Engineer: The target is an ABM domain-containing protein, with this sequence: MYYRLTRVNFDPSKYDAMLANMNSTNDQFRGISGCVSVLAIRTAEDQAIAIAQYESKEAAEAAQEQVSAILGGMAEYMTDAPLIRQGDVIWDAFA

The starting design is a 67-residue minibinder: SNYEDYDLAVLAYEAKKILEANGHDYAAVFPYVSQADMARLLRAFGRGEITPEELYEELRRLSRAGQ

In silico complex, binder last:
Amino acid sequence: MYYRLTRVNFDPSKYDAMLANMNSTNDQFRGISGCVSVLAIRTAEDQAIAIAQYESKEAAEAAQEQVSAILGGMAEYMTDAPLIRQGDVIWDAFA
Amino acid sequence: SNYEDYDLAVLAYEAKKILEANGHDYAAVFPYVSQADMARLLRAFGRGEITPEELYEELRRLSRAGQ
């Protein structure tokens, strides 16, 4: 299992529009081979973290350009460059 | 700065900022261009193959064609 986390800072006044845009991309994410889960959490008034789970590092790498293109469609709502971190699962209490 | 190795979502943000700094309304064009065309143009921009003005003109042309 491999995870990619993307921190997005955004204009809070555009939150509803941003969420509508995110919801419009659901079928694209569902079509990504080896993508197990994608969700986003709101971590501050102006900040969300997208959390994507892949079967493998290779699956995440193969999906990267497409996922980044989808996320790039969110640039209108961004107030800072996205911060991307990714890695293997090193511990899972429920595995 | 060199945008060649940027993640495409980061590059989209940086391109937005550059276009806005040049007085272009990226919001009027960006949502109406296909993801494939956007990726191709952003990568060309990141490699320095097109200028910010050329990027905007292509986005504007494609956004009208996609409407």
């Amino acid at each position: 299992m491999y995870y990619r986390l993307t921190r997005v800072n955004f204009d809070p006044s555009k939150y509803d529009a941003m969420l509508a845009n995110m919801n419009s991309t659901n079928d694209q994410f569902r079509g990504i081979s080896g993508c197990v889960s994608v969700l986003a959490i709101r971590t501050a008034e102006d900040q969300a973290i997208a959390i994507a789970q892949y079967e493998s590092k290779e699956a995440a790498e193969a999906a990267q350009e497409q996922v980044s293109a989808i996320l790039g469609g969110m640039a209108e709502y961004m107030t800072d460059a996205p911060l991307i971190r990714q890695g293997d699962v090193i511990w899972d209490a429920f595995a | 700065s060199n945008y060649e190795d940027y993640d495409l979502a980061v590059l989209a943000y940086e391109a937005k900022k550059i276009l806005e700094a040049n007085g272009h309304d990226y919001a009027a064009v960006f949502p109406y261009v296909s993801q494939a065309d956007m990726a191709r143009l952003l990568r060309a921009f990141g490699r320095g193959e097109i200028t910010p003005e050329e990027l905007y003109e292509e986005l504007r042309r494609l956004s009208r064609a996609g409407q």

How does it sit on the target?

Analyst: All the structures and binding effects here are computed, not measured. The binder's first helix supplies most of the interface. Its L8, A9 and A12 lie along a target helix from E65 to G72, while its V10 and Y13 meet the target loop from M78 to P82, and its K16 sits where that helix and loop join. Binder D7 hydrogen-bonds to target S68, and binder F30 rests on target G72 and G73. From the binder's third helix, Q35 reaches target Q28 and I70, and R43 pairs with target E65.

Engineer: Does Q35N strengthen the binder's hold on the target?

Analyst: No, predicted binding gets weaker. Binder Q35 hydrogen-bonds to target Q28 and leans on I70. Asparagine keeps the amide but is a carbon shorter, so it may fall short of those partners, though the variant has no reliable placement to confirm that.

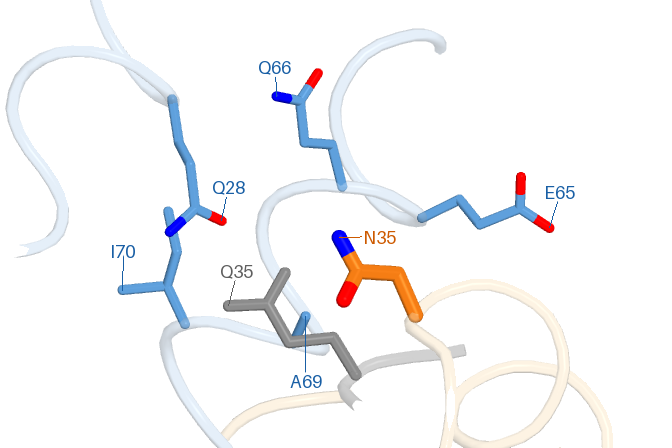
Q35N near target Q28 and I70, with the old side chain gray, the new one orange and target residues blue. Only one of the repeated predictions is pictured each time, with dashes for its possible hydrogen bonds; some don't hold up in repeat predictions, and the text doesn't count them.

Engineer: So if I introduce K16L, does binding go down?

Analyst: Yes, it is predicted to drop sharply. Binder K16 lies against target A75 and E76 and hydrogen-bonds to the M78 backbone. The variant's position is uncertain, but leucine's side chain cannot donate that bond, a plausible cost.

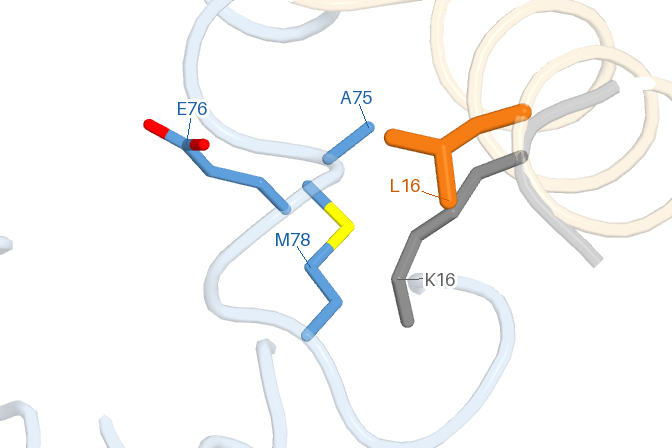
K16L beside target A75, E76 and M78.

Engineer: Rank Q35E, R47K and L62A together against the working design. Which binds more strongly?

Analyst: The working design, still the starting sequence, is predicted to be stronger. Binder R47 and L62, in the third and fourth helices, have no lasting contact with the target, while Q35E puts a charge where an amide meets target Q28. The variant has no clear binding position, and no single substitution can be blamed.

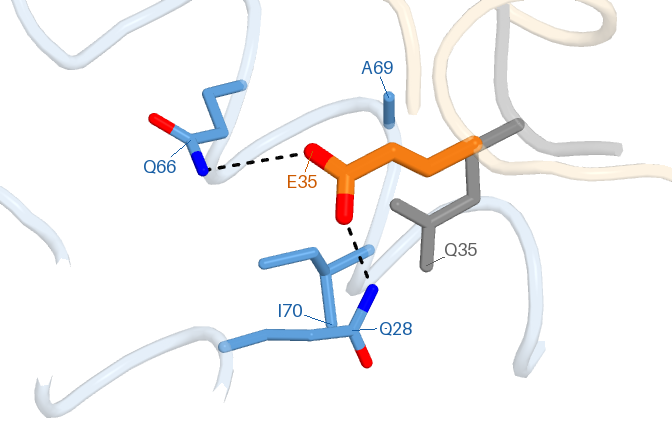
Q35E with target Q28, Q66, A69 and I70.

Engineer: Should K16E be avoided?

Analyst: Yes, computed binding falls steeply, and the binder cannot be placed with confidence. Glutamate cannot replace lysine's hydrogen bond to the target M78 backbone, and its negative charge probably repels target E76.

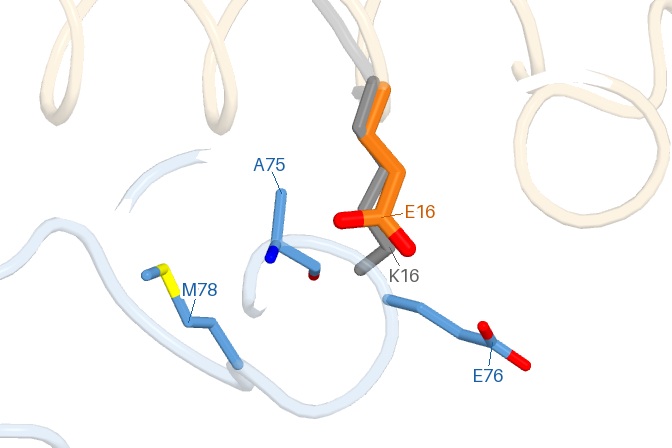
K16E laid onto the earlier design's pose, near target A75, E76 and M78.

Engineer: Categorise A12Q: affinity-enhancing, affinity-reducing or affinity-neutral.

Analyst: Affinity-reducing, by prediction. Binder A12 sits against target G72, where the absence of a side chain lets the helices come close. Glutamine may be too long for that gap, although its own contacts are unresolved.

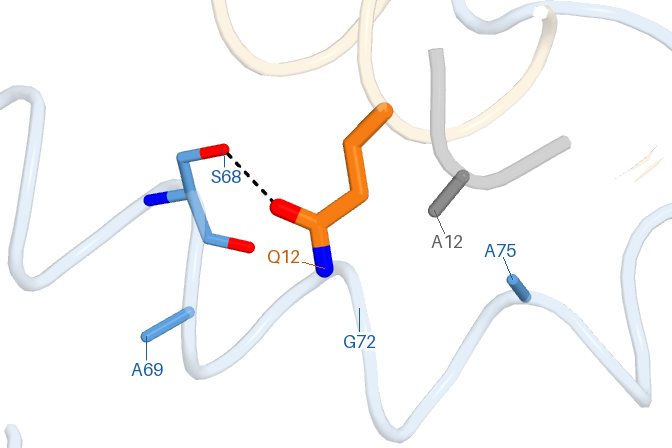
A12Q facing target S68, A69, G72 and A75.

Engineer: Would a variant with A12V, Y13H and Y26A outcompete the working design?

Analyst: No, it is expected to lose by a wide margin. Valine adds bulk opposite target G72. Histidine shrinks the ring that covers target M78 through A81 and removes the hydroxyl available to the T79 backbone. Binder Y26, in the second helix, only grazes target A75. No dependable arrangement emerges, and this trial cannot separate the effects.

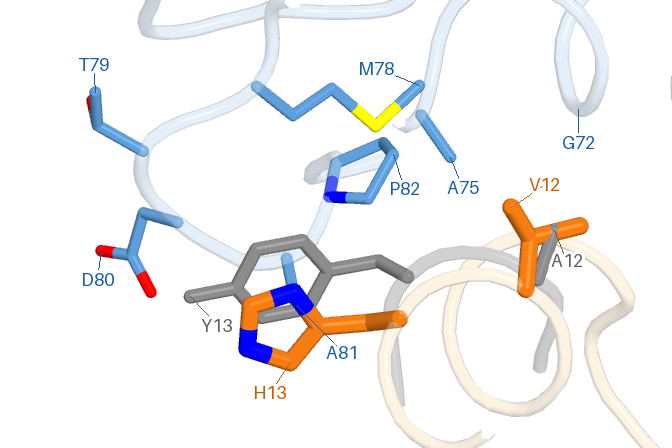
Y13H and A12V laid onto the earlier design's pose, near target G72, A75 and M78 through P82.

Engineer: Does Y13M alone strengthen the hold?

Analyst: No, modelled binding gets much weaker, with no settled fit. Methionine is hydrophobic but flexible, and probably cannot replace the flat surface that binder Y13 lays on the target loop. Nothing has been carried forward so far.

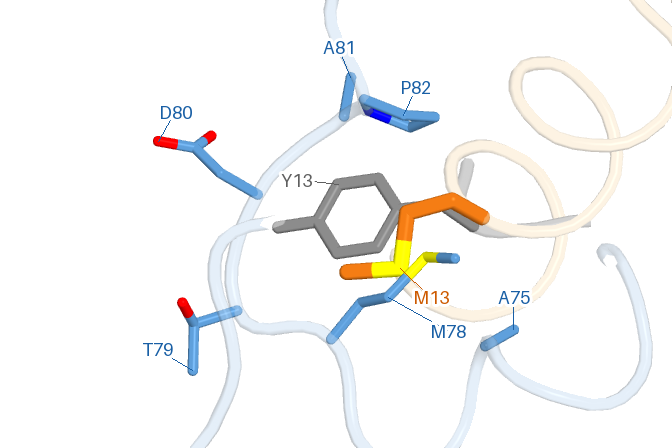
Y13M beside target A75 and M78 through P82.

Engineer: If I introduce P31R, does binding go down?

Analyst: No, it is predicted to go up. Binder P31, in the second helix, only brushes target E76, whereas the long, positive arginine forms a salt bridge with it. Binder M38 also gains packing against target A69 and G72. The charge pairing is a likely reason for the gain, and P31R enters the working design.

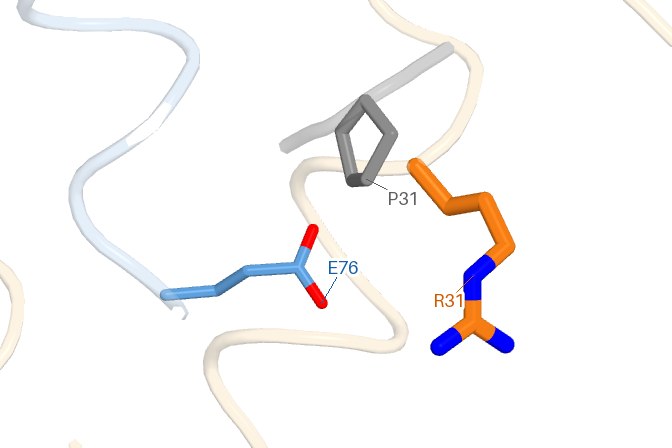
P31R next to target E76.

Engineer: Rank A12T against that new working design.

Analyst: The working design is predicted to bind far more strongly and stays. Binder T12 hydrogen-bonds to target S68 in place of alanine's packing on G72. Its neighbours change too: binder D7 and A9 lose contacts with target S68, D7 gains a salt bridge to target R4, and binder L8 shifts from target A69 to Q64 and E65. The new bond may come at the price of a poorly seated helix.

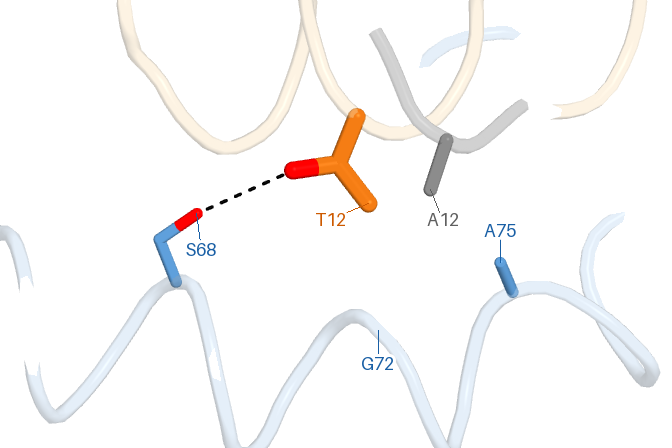
A12T with target S68, G72 and A75.

Engineer: Should R43E be avoided?

Analyst: Yes, predicted binding drops heavily. Binder R43 forms a salt bridge with target E65. The variant's placement is unclear, but reversing the charge presumably turns attraction into repulsion.

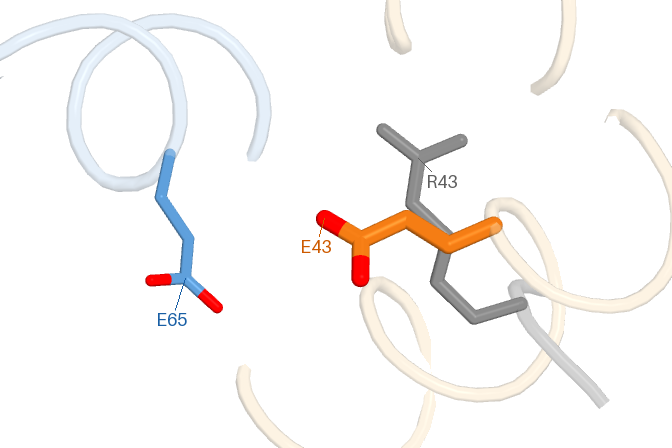
R43E opposite target E65.

Engineer: Categorise Y13M now that the binder carries R31.

Analyst: Strongly affinity-reducing again in the prediction, and again without a trustworthy pose. The added salt bridge apparently cannot make up for losing tyrosine's packing on the target loop and its bond to the T79 backbone.

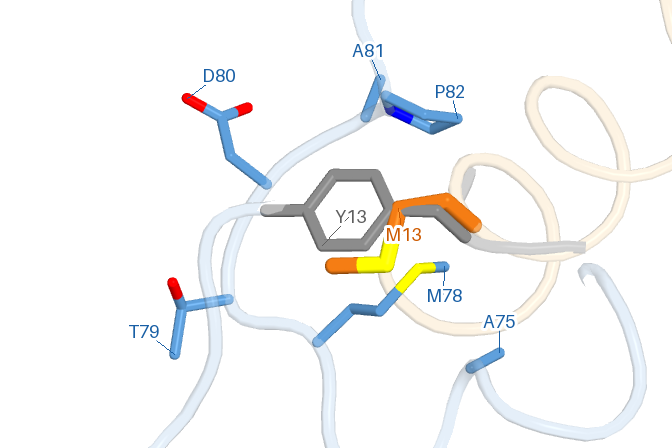
Y13M with target A75, M78, T79, D80, A81 and P82.

Engineer: Would A12R outcompete the working design?

Analyst: No, it is expected to lose badly. Where the variant would sit is uncertain, but arginine is probably too bulky for the close approach that alanine makes to target G72.

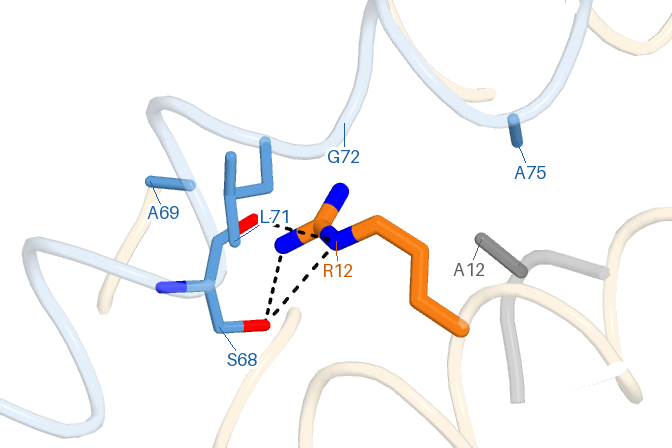
A12R among target S68, A69, L71, G72 and A75.

Engineer: Do A9F, A12T and E53D together strengthen the hold?

Analyst: Yes, they strengthen predicted binding, and all are carried forward. Binder A9 touches target S68 and L71. Phenylalanine keeps those and extends to target T6 and V8 on a strand, plus G72, M74, M78 and P82, a largely hydrophobic pocket suited to its ring. Binder T12 now rests on target G72, and binder position 53, in the fourth helix, has no steady contact before or after.

Elsewhere, binder Y13 gains packing on target P82 and a bond to the D80 backbone, while binder K16 loses its backbone bond and binder Y26 leaves target A75 and E76. Filling the pocket is a tempting explanation, especially as A12T alone does poorly, but this trial does not isolate it.

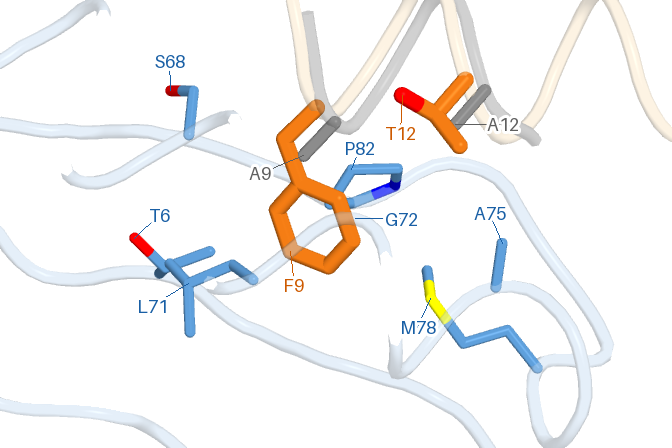
A9F and A12T with target T6, S68, L71, G72, A75, M78 and P82.

Engineer: So if I add F30S, does binding go down?

Analyst: No, computed binding goes up, and F30S joins the working design. By this stage binder F30, in the second helix, lies against target E76, and serine makes no persistent contact in its place. However, binder Y26 and R31 gain packing on E76, and binder K16 recovers its bond to the target M78 backbone. Removing the ring may give these neighbours room to settle.

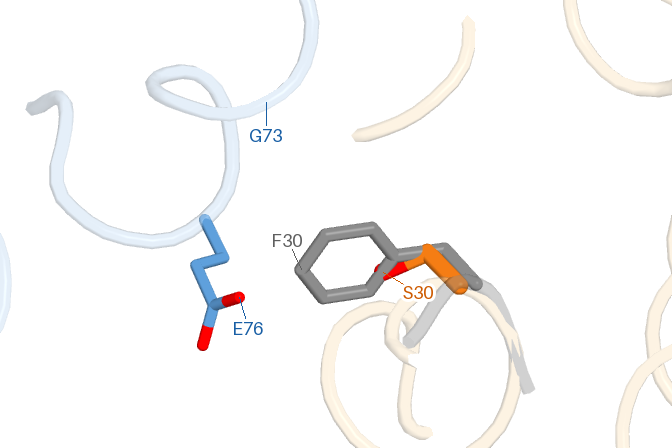
F30S near target G73 and E76.

Engineer: Rank F9V against the working design.

Analyst: The working design is far stronger in the prediction. Valine keeps target S68, L71 and P82 but no longer reaches T6, V8, G72, M74 or M78. Binder Y13 loses its bond to target D80, and binder Y26 and R31 lose packing on target E76, though binder D7 gains a salt bridge to target R4. Hydrophobic character alone seems insufficient without the size to fill the pocket.

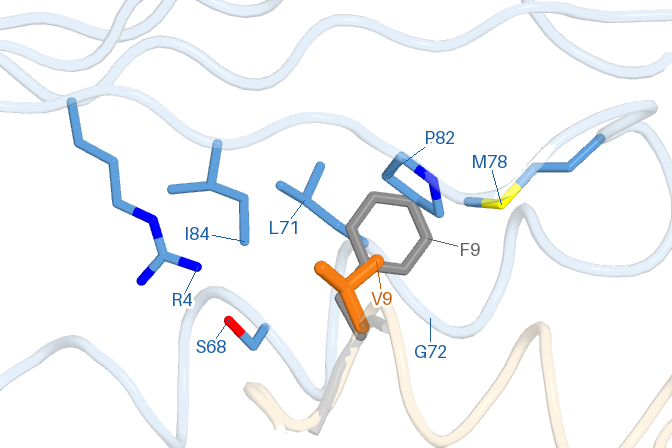
F9V with target R4, S68, L71, G72, M78, P82 and I84.

Engineer: Should Y13N be avoided?

Analyst: Yes, modelled binding falls a long way, leaving no convincing pose. Binder Y13 now spans target M78 through P82 and bonds to the T79 and D80 backbone. Asparagine can form hydrogen bonds, but probably lacks the reach and surface for this loop.

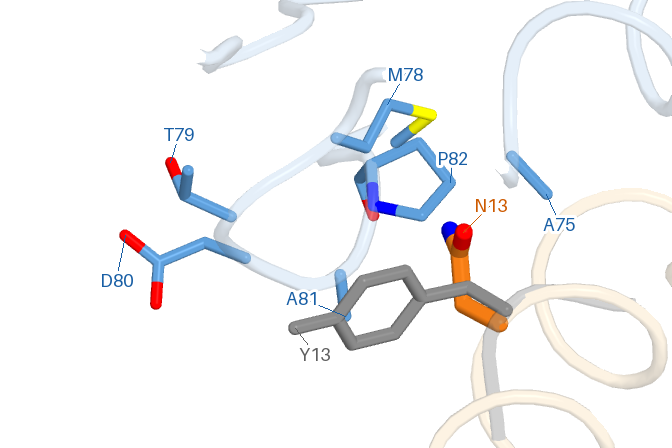
Y13N laid onto the earlier design's pose, beside target A75 and M78 through P82.

Engineer: How would you categorise Y13F?

Analyst: About affinity-neutral, by prediction, so the working design keeps tyrosine. Phenylalanine covers the same target residues, M78 through P82, without the backbone hydrogen bonds. Taken with methionine and asparagine, that suggests the ring matters more than the hydroxyl.

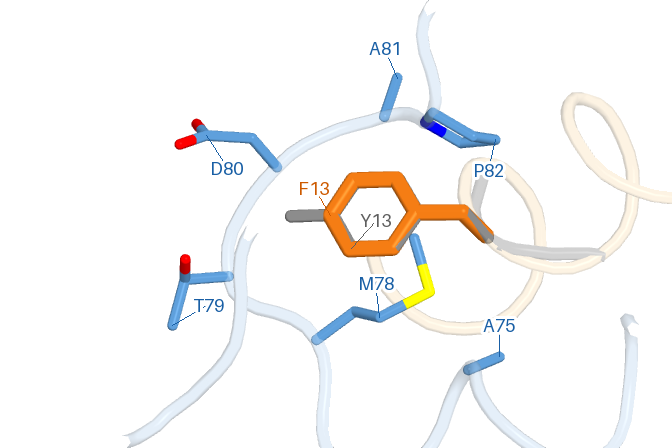
Y13F beside target A75 and M78 through P82.

Engineer: Which design is best overall?

Analyst: The one carrying P31R, A9F, A12T, E53D and F30S. It is predicted to bind far better than the start, with a confidently modelled interface. Its sequence is: SNYEDYDLFVLTYEAKKILEANGHDYAAVSRYVSQADMARLLRAFGRGEITPDELYEELRRLSRAGQ

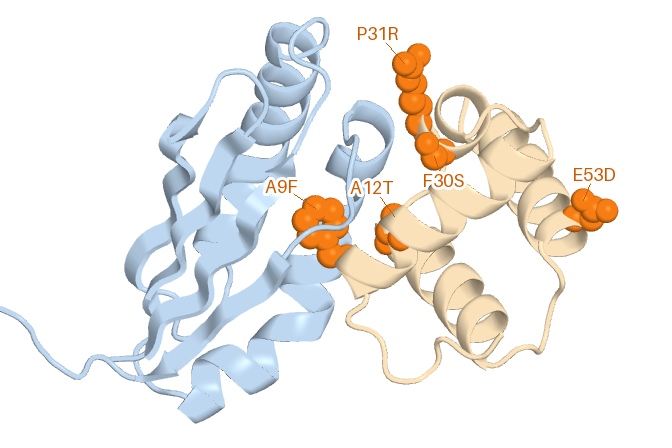
The whole final complex, with the target pale blue, the binder pale orange and side chains that differ from the start as orange spheres.

Engineer: What does this target want from a binder?

Analyst: The predictions favor aromatic anchors on the binder's first helix: phenylalanine at position 9 for the pocket around target V8, L71 and M78, and tyrosine or phenylalanine at 13 for the target loop. Around them, they favor positive binder residues near the target's acids, with K16 and R31 by E76 and R43 by E65, and glutamine at binder position 35 to reach target Q28. Serine does better than phenylalanine at binder position 30, perhaps by leaving space.

They disfavor shrinking the anchor at 9, losing the ring at 13, shortening Q35, putting leucine at 16, and reversing the charge at 16 or 43. Binder position 12, facing target G72, appears to need a small side chain: glutamine and arginine do worse than alanine, and threonine is accommodated only in the company of A9F and E53D.